# Nanobody design review: a HotDog ACOT-type domain from Actinokineospora

The nanobody covered a helical face of its target, a HotDog ACOT-type domain-containing protein from Actinokineospora, along with neighboring strands and loops. This surface placed acidic side chains beside a tryptophan and several small hydrophobic residues.

Target sequence: MFGSGRGTLLLELVDDVAWATAARHANGHAVTVTVEHMIFKNPTWAGDVVTAFAQVEGTGRTSMDIGVYVTAQRGASERVPVAEAHLVFVAVDSEGNPRTVPGVYPETEAEYAAARAVEIRREHRKTLRGALEQAR

Starting nanobody: QVQLQESGGGLVQAGGSLRLSCAASGYSISGYGMGWYRQAPGKEREFVAAISRRDFPVYADSVKGRFTISRDNAKNTVYLQMNSLKPEDTAVYYCAAHRLSIFGPDYWGQGTQVTVSS

Predicted structure:
């Protein structure tokens, strides 16, 4: 576990935790196809204990939408949010071909909200691409 | 040129243990994910375990709790500790390097046979 708050190390942590979460859901290898965005909420300093939580928030046929939530704690202080990221992974077989993944079934209010956010992001991704093409 | 060499396979009775090693040459494993796959006769190669560059492990459901993947970057080696072996674990085990995340494993070892007798 590292204690540095440098941005490059944070991105690596986010990608690693997201990958592990996607690979566990897929019961196999998964690859990153999109980093939709990452939002830095609060700074970190050396000596902070940084914790990342990741979950599968939505699925397509072969894809998984992963939310990553990073917090930090200094000594006995209250844990504060540091970063939030949303990534898309695709499950692949041993030959690198996409393969199907199990669905995700929300149970809590927070999980339903996350699923709704996935649908919003997917739709806005399509709309943004169209708007940018029209602006050319 | 990158090469991966597995060792440690063999014949073992059910309930026994084996430790597989995968020595890499031609690159440093410290910057990459590493994995183990296996192939039983007549079946497709399947995922067993993988470990990220920051030592986050992932296991197939069929081996979770019995197998442990680890790495030693100083020795440029990845390990698979296999405990409580079952006859269905019989397969050729392959080490793999996951250098590029958008493609499958970049490099494969030659494989080592694990045979579990009942």
């Amino acid at each position: 576990m590292f204690g540095s708050g440098r941005g490059t190390l944070l991105l690596e942590l986010v990608d690693d935790v997201a990958w592990a979460t996607a690979a566990r859901h897929a019961n196999g290898h998964a690859v990153t196809v999109t980093v939709e965005h990452m939002i830095f909420k609060n700074p970190t300093w050396a000596g902070d204990v940084v914790t990342a939580f990741a979950q599968v928030e939505g699925t397509g046929r072969t894809s998984m939408d992963i939310g990553v939530y990073v917090t930090a704690q200094r000594g006995a202080s209250e844990r504060v949010p540091v970063a939030e990221a949303h990534l898309v992974f695709v499950a692949v077989d041993s030959e690198g071909n996409p393969r199907t993944v199990p669905g995700v079934y929300p149970e809590t209010e927070a999980e339903y909200a996350a699923a709704r956010a996935v649908e919003i992001r997917r739709e806005h991704r399509k709309t943004l691409r169209g708007a940018l093409e029209q602006a050319r | 040129q990158v090469q991966l060499q597995e060792s440690g396979g063999g014949l073992v009775q059910a309930g026994g243990s084996l430790r597989l090693s995968c020595a890499a040459s031609g690159y440093s494993i410290s910057g990459y994910g590493m994995g183990w796959y296996r192939q039983a006769p007549g079946k497709e190669r399947e995922f067993v375990a993988a470990i990220s560059r920051r030592d986050f492990p992932v296991y197939a459901d069929s081996v979770k709790g019995r197998f442990t993947i680890s790495r030693d970057n100083a020795k440029n080696t990845v390990y698979l500790q296999m405990n409580s072996l079952k006859p269905e674990d019989t397969a050729v085990y392959y080490c793999a390097a996951h250098r590029l995340s958008i493609f499958g494993p970049d490099y494969w070892g030659q494989g080592t046979q694990v045979t579990v007798s009942s």

The binder's CDR2 lay along the target helix from Glu12 to Arg24, while its CDR3 and framework met the target loops around His29 and Ser94. Numbering is sequential along each chain, not an antibody scheme. All structures and binding outcomes were computed predictions, not measurements.

## 1. Arg54Lys

In CDR2, Arg54 formed a salt bridge with target Glu12 and a backbone hydrogen bond to target Asp16. With Arg54Lys, predicted affinity stayed about where it was, and the starting design remained the current lead. Lysine kept the backbone bond but lost the salt bridge, suggesting that the bridge was dispensable or offset by new hydrogen bonds from binder Ser52, Arg53 and Ser101.

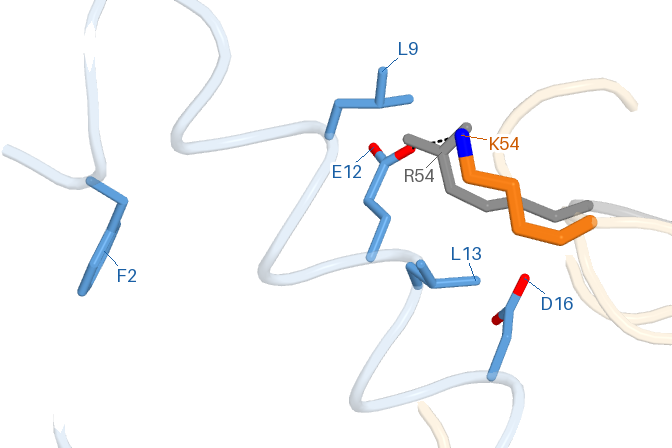
Arg54Lys, with the old side chain gray, the new one orange, and target residues including Glu12, Leu13 and Asp16 blue. Only one of the repeated predictions is pictured each time, with dashes for its possible hydrogen bonds; the text follows the consensus of the predictions, so the two can differ.

## 2. Ile51Leu

Ile51 in CDR2 only grazed target Trp19. Changing it to leucine left the modelled hold neither tighter nor looser, and the substitution was not kept. Leucine was just as peripheral, which probably explained why exchanging these similar side chains mattered little.

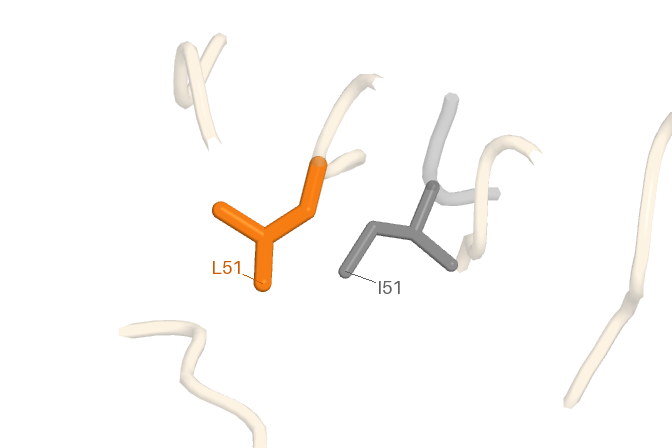
Ile51Leu, with no target residue close enough to be drawn.

## 3. Gly104Gln

Gly104 in CDR3 made marginal contact with target His29. For the binder carrying Gly104Gln, predicted association was strongly disfavored relative to the current lead. The variant could not be placed reliably on the target. The loop may have needed glycine's small size or its ability to adopt unusual backbone angles.

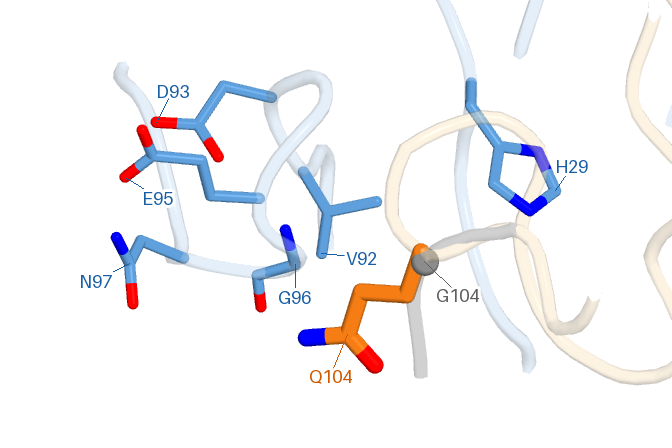
Gly104Gln laid onto the earlier design's pose, near target His29, Val92 and Gly96.

## 4. Ala50Pro + Phe56Leu

In CDR2, Ala50 rested against target Trp19, and Phe56 against target Leu13, Asp16 and Val17. When both substitutions went in, computed affinity fell, and the pair was dropped. No dependable pose emerged. Proline removes a backbone hydrogen-bond donor and could have distorted the strand, but this trial alone could not separate the two changes.

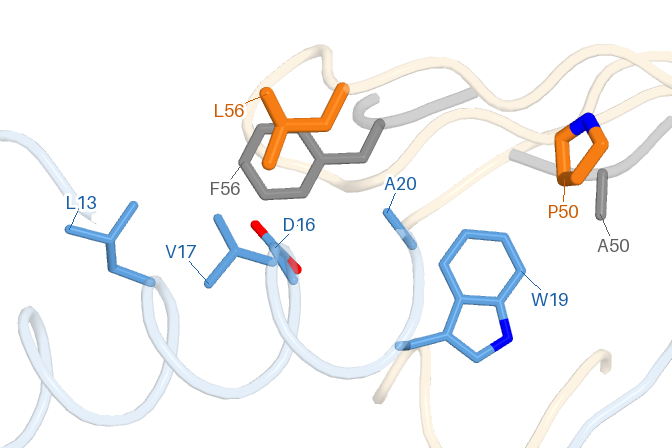
Ala50Pro + Phe56Leu, with target Leu13, Asp16, Val17, Trp19 and Ala20.

## 5. Phe56Leu

Here only binder Phe56, lying against target Leu13, Asp16 and Val17, was replaced. In the Phe56Leu variant, predicted recognition of the target was better, and it became the current lead.

Leucine exchanged target Leu13 for Ala20 while keeping the other contacts, and binder Ser52 gained a hydrogen bond to target Asp16. A compact aliphatic side chain probably fitted this stretch of helix better than a broad ring. The result also implicated Ala50Pro in the preceding loss.

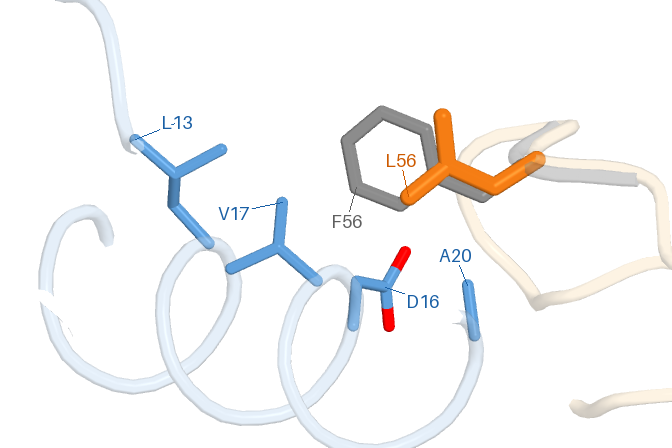
Phe56Leu beside target Leu13, Asp16, Val17 and Ala20.

## 6. Ser101Tyr

Ser101 in CDR3 shared a backbone-to-backbone hydrogen bond with target Thr32. The Ser101Tyr variant was predicted to associate far less readily than the current lead.

Tyrosine instead contacted target Trp19 and made a backbone hydrogen bond to target Asp15. The whole binder shifted, gaining some framework contacts but separating its Arg45 from target Ser94 and breaking its Ser52 hydrogen bond to target Asp16. Within this CDR3 sequence, accommodating the ring apparently disturbed the wider interface.

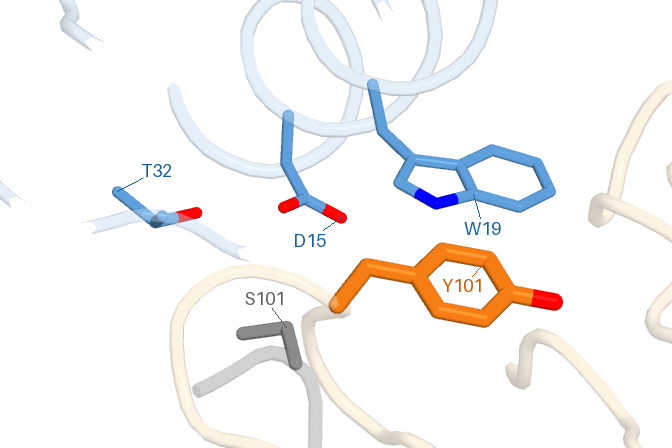
Ser101Tyr with target Asp15, Trp19 and Thr32.

## 7. Ile102Leu

Ile102 in CDR3 brushed target Val31 and Thr32. With Ile102Leu, expected affinity was essentially unchanged, and the current lead stood. Leucine only skimmed target Val31, so side-chain branching probably counted for little at this edge.

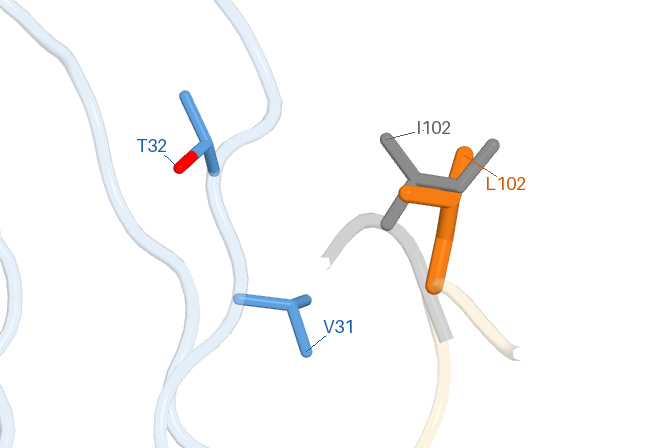
Ile102Leu near target Val31 and Thr32.

## 8. Ala50Ser + Arg53Phe

In CDR2, Ala50 sat against target Trp19, while Arg53 formed salt bridges with target Asp15 and Asp16. The paired change made the predicted hold much looser and was discarded. There was no trustworthy pose to inspect. Removing a positive charge from an acidic patch was a plausible cause, as was placing a hydroxyl against tryptophan, but neither was tested alone.

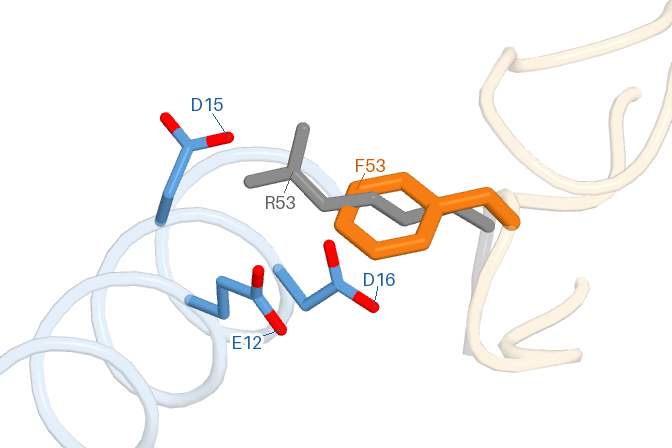
Arg53Phe laid onto the earlier design's pose, with target Glu12, Asp15 and Asp16.

## 9. Pro57Asp + Gly104Ser

Pro57 in CDR2 made a backbone hydrogen bond to target Arg24, and Gly104 in CDR3 lightly touched target His29 and Val31. For the binder carrying both substitutions, modelled association was heavily disfavored relative to the current lead.

Neither new residue kept a consistent target contact, and binder Ser52 lost its hydrogen bond to target Asp16. Proline and glycine both shape the backbone, so either replacement might have altered a loop.

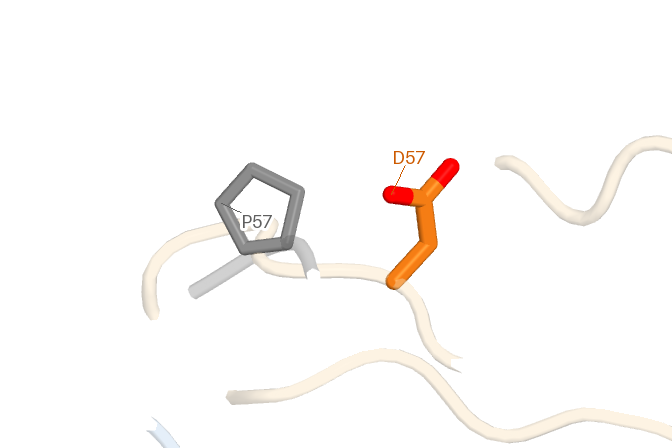
Pro57Asp, with no target residue within drawing distance.

## 10. Phe103Gly

Despite its size, Phe103 in CDR3 made only glancing contact with target His29 and Val31. When glycine replaced it, predicted affinity rose, and this variant became the current lead.

Gly103 formed a backbone hydrogen bond to target His29, and binder Leu100 settled against target Trp19. Removing an underused ring probably let the loop approach more closely.

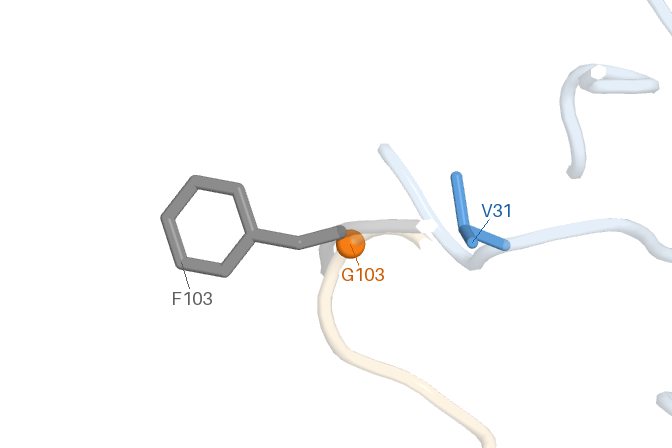
Phe103Gly beside target Val31.

## 11. Val58Ile

Val58 in CDR2 nestled among target Trp19, Ala20, Ala23 and Arg24. In the Val58Ile variant, computed recognition was far poorer, so valine stayed. The binding geometry was too uncertain to interpret, but such a penalty for one added methylene suggested that valine already filled the available space.

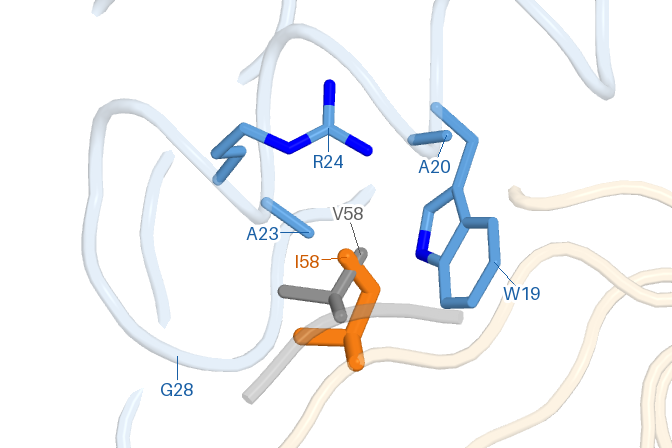
Val58Ile among target Trp19, Ala20, Ala23, Arg24 and Gly28.

## 12. Ser101Tyr + Ile102Gln

In the current lead's CDR3, Ser101 hydrogen-bonded to target Asp15 and Thr32, and Ile102 grazed target Val31. The double variant was predicted to associate more readily and became the current lead.

Tyr101 lay against target Thr32, while Gln102 only skirted target Val31, Thr32 and Val33. Binder Pro105 gained contact with target Ser94, although the contacts acquired in trial 10 disappeared. Given tyrosine's poor showing in trial 6, its effect seemed to depend on its neighbors: binder Gln102, Gly103 or both may have let the loop accommodate it. Neither new substitution could be credited alone.

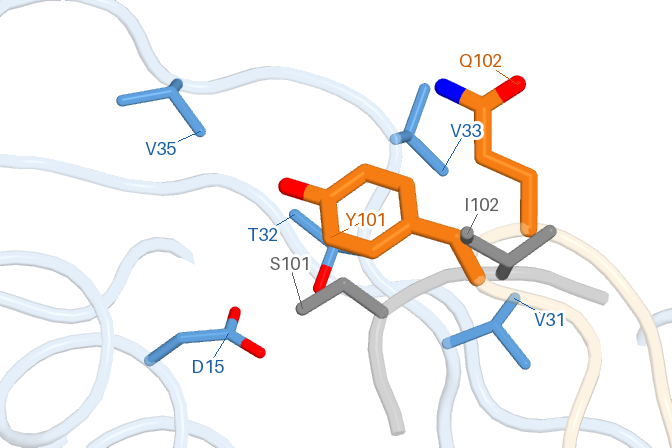
Ser101Tyr + Ile102Gln with target Asp15, Val31, Thr32, Val33 and Val35.

## 13. His98Trp + Gly103Phe

In CDR3, His98 leaned on target His29, and Gly103 lay at the fringe of target His29 and Val31. With His98Trp + Gly103Phe, predicted affinity fell, and neither was kept.

Tryptophan contacted target Trp19 and hydrogen-bonded to target His29, while phenylalanine scarcely reached target Val31. Binder Arg53 and Pro105 lost their packing against target Glu12 and Ser94, respectively. Bulk at either position may have cost more elsewhere than it gained locally.

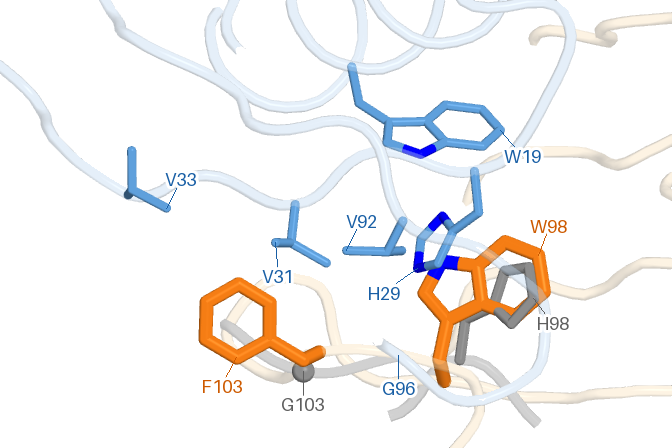
His98Trp + Gly103Phe with target residues including Trp19, His29 and Val31.

## 14. Gly103Phe + Pro105Phe

In CDR3, Gly103 brushed target His29 and Val31, and Pro105 rested on target Ser94. Changing both to phenylalanine loosened the modelled hold, leaving the current lead in place.

Neither ring engaged the target steadily. Despite some new contacts elsewhere, binder Tyr37 parted from target Ser94, and binder Asp61 lost its backbone hydrogen bond to target Asn27. The bulkier loop may have changed how the framework sat.

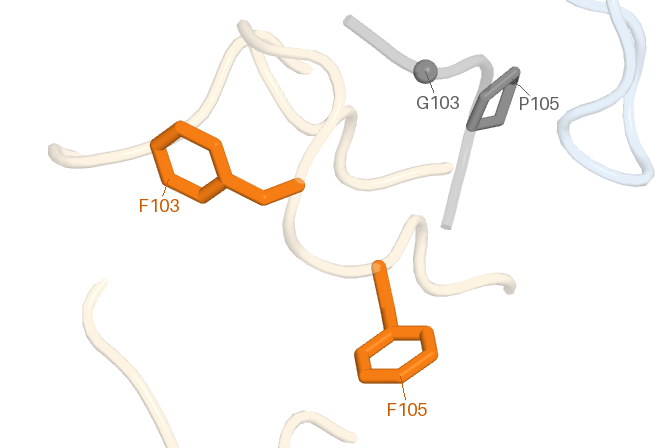
Gly103Phe + Pro105Phe, with the old binder laid onto the new pose and no target residue near enough to draw.

## 15. Pro57Thr

Pro57 in CDR2 met target Arg24 through a backbone hydrogen bond. For the binder carrying Pro57Thr, predicted association was disfavored relative to the current lead. Threonine preserved that bond, so the contacts did not explain the loss. Proline's rigidity may have helped hold CDR2 in shape.

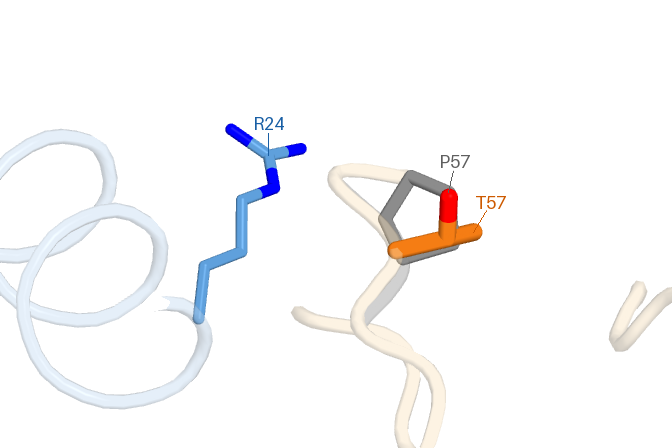
Pro57Thr beside target Arg24.

## 16. Pro105Phe

Binder Pro105, in contact with target Ser94, was replaced on its own. When phenylalanine went in, computed affinity fell, and the substitution was rejected.

The ring found no stable partner. Binder Phe47 gained contact with target Asn27, but binder Tyr37, Arg53 and Leu56 lost packing against target Ser94, Glu12 and Asp16, respectively. Proline probably helped seat the loop, and its removal may also have contributed to the loss in trial 14.

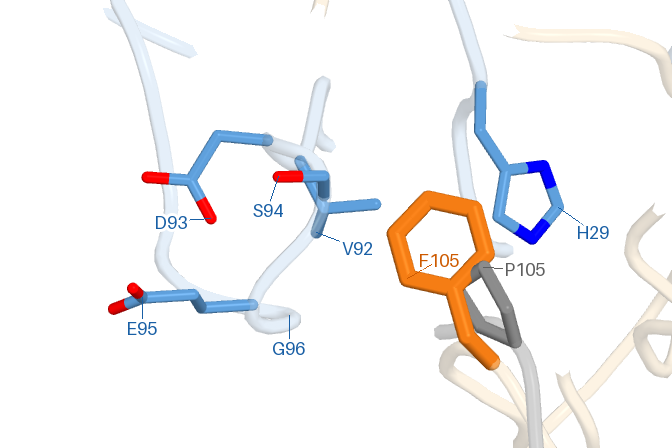
Pro105Phe with target His29 and the target segment from Val92 to Gly96.

## The best design and what the target wants

The best design came from trial 12 and carried Phe56Leu + Ser101Tyr + Ile102Gln + Phe103Gly. Its predicted binding was far better than the starting nanobody's, with a confidently modelled interface.

Final sequence: QVQLQESGGGLVQAGGSLRLSCAASGYSISGYGMGWYRQAPGKEREFVAAISRRDLPVYADSVKGRFTISRDNAKNTVYLQMNSLKPEDTAVYYCAAHRLYQGGPDYWGQGTQVTVSS

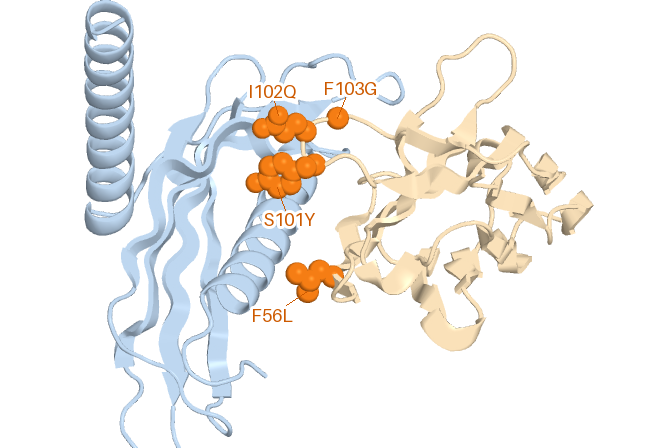
The whole final complex, with the target pale blue, the binder pale orange, and side chains that differ from the start as orange spheres.

Along the target helix, the predictions favored compact hydrophobic side chains in CDR2: Ala50 against target Trp19, Leu56 over target Val17 and Ala20, and Val58 between target Trp19 and Arg24. Binder Ser52 and Arg53 supplied a hydrogen bond and a positive charge for target Asp16, and proline was preferred at binder position 57. Binder positions 51, 54 and 102 tolerated conservative changes.

In CDR3, the predictions favored glycine at 103 and 104, proline at 105, and Tyr101 against target Thr32 when accompanied by Gln102 and Gly103. Binder His98 stayed against target His29. Framework residues Tyr37, Arg45 and Trp108 surrounded target Ser94, while Phe47 and Asp61 met target Gly28 and Asn27, though the framework was never varied.

The changes to avoid, on these predictions, were proline at binder position 50, extra bulk at 58 or 104, and phenylalanine at 103 or 105. Removing Arg53's charge or enlarging His98 was suspect too, but each was tried only within a pair.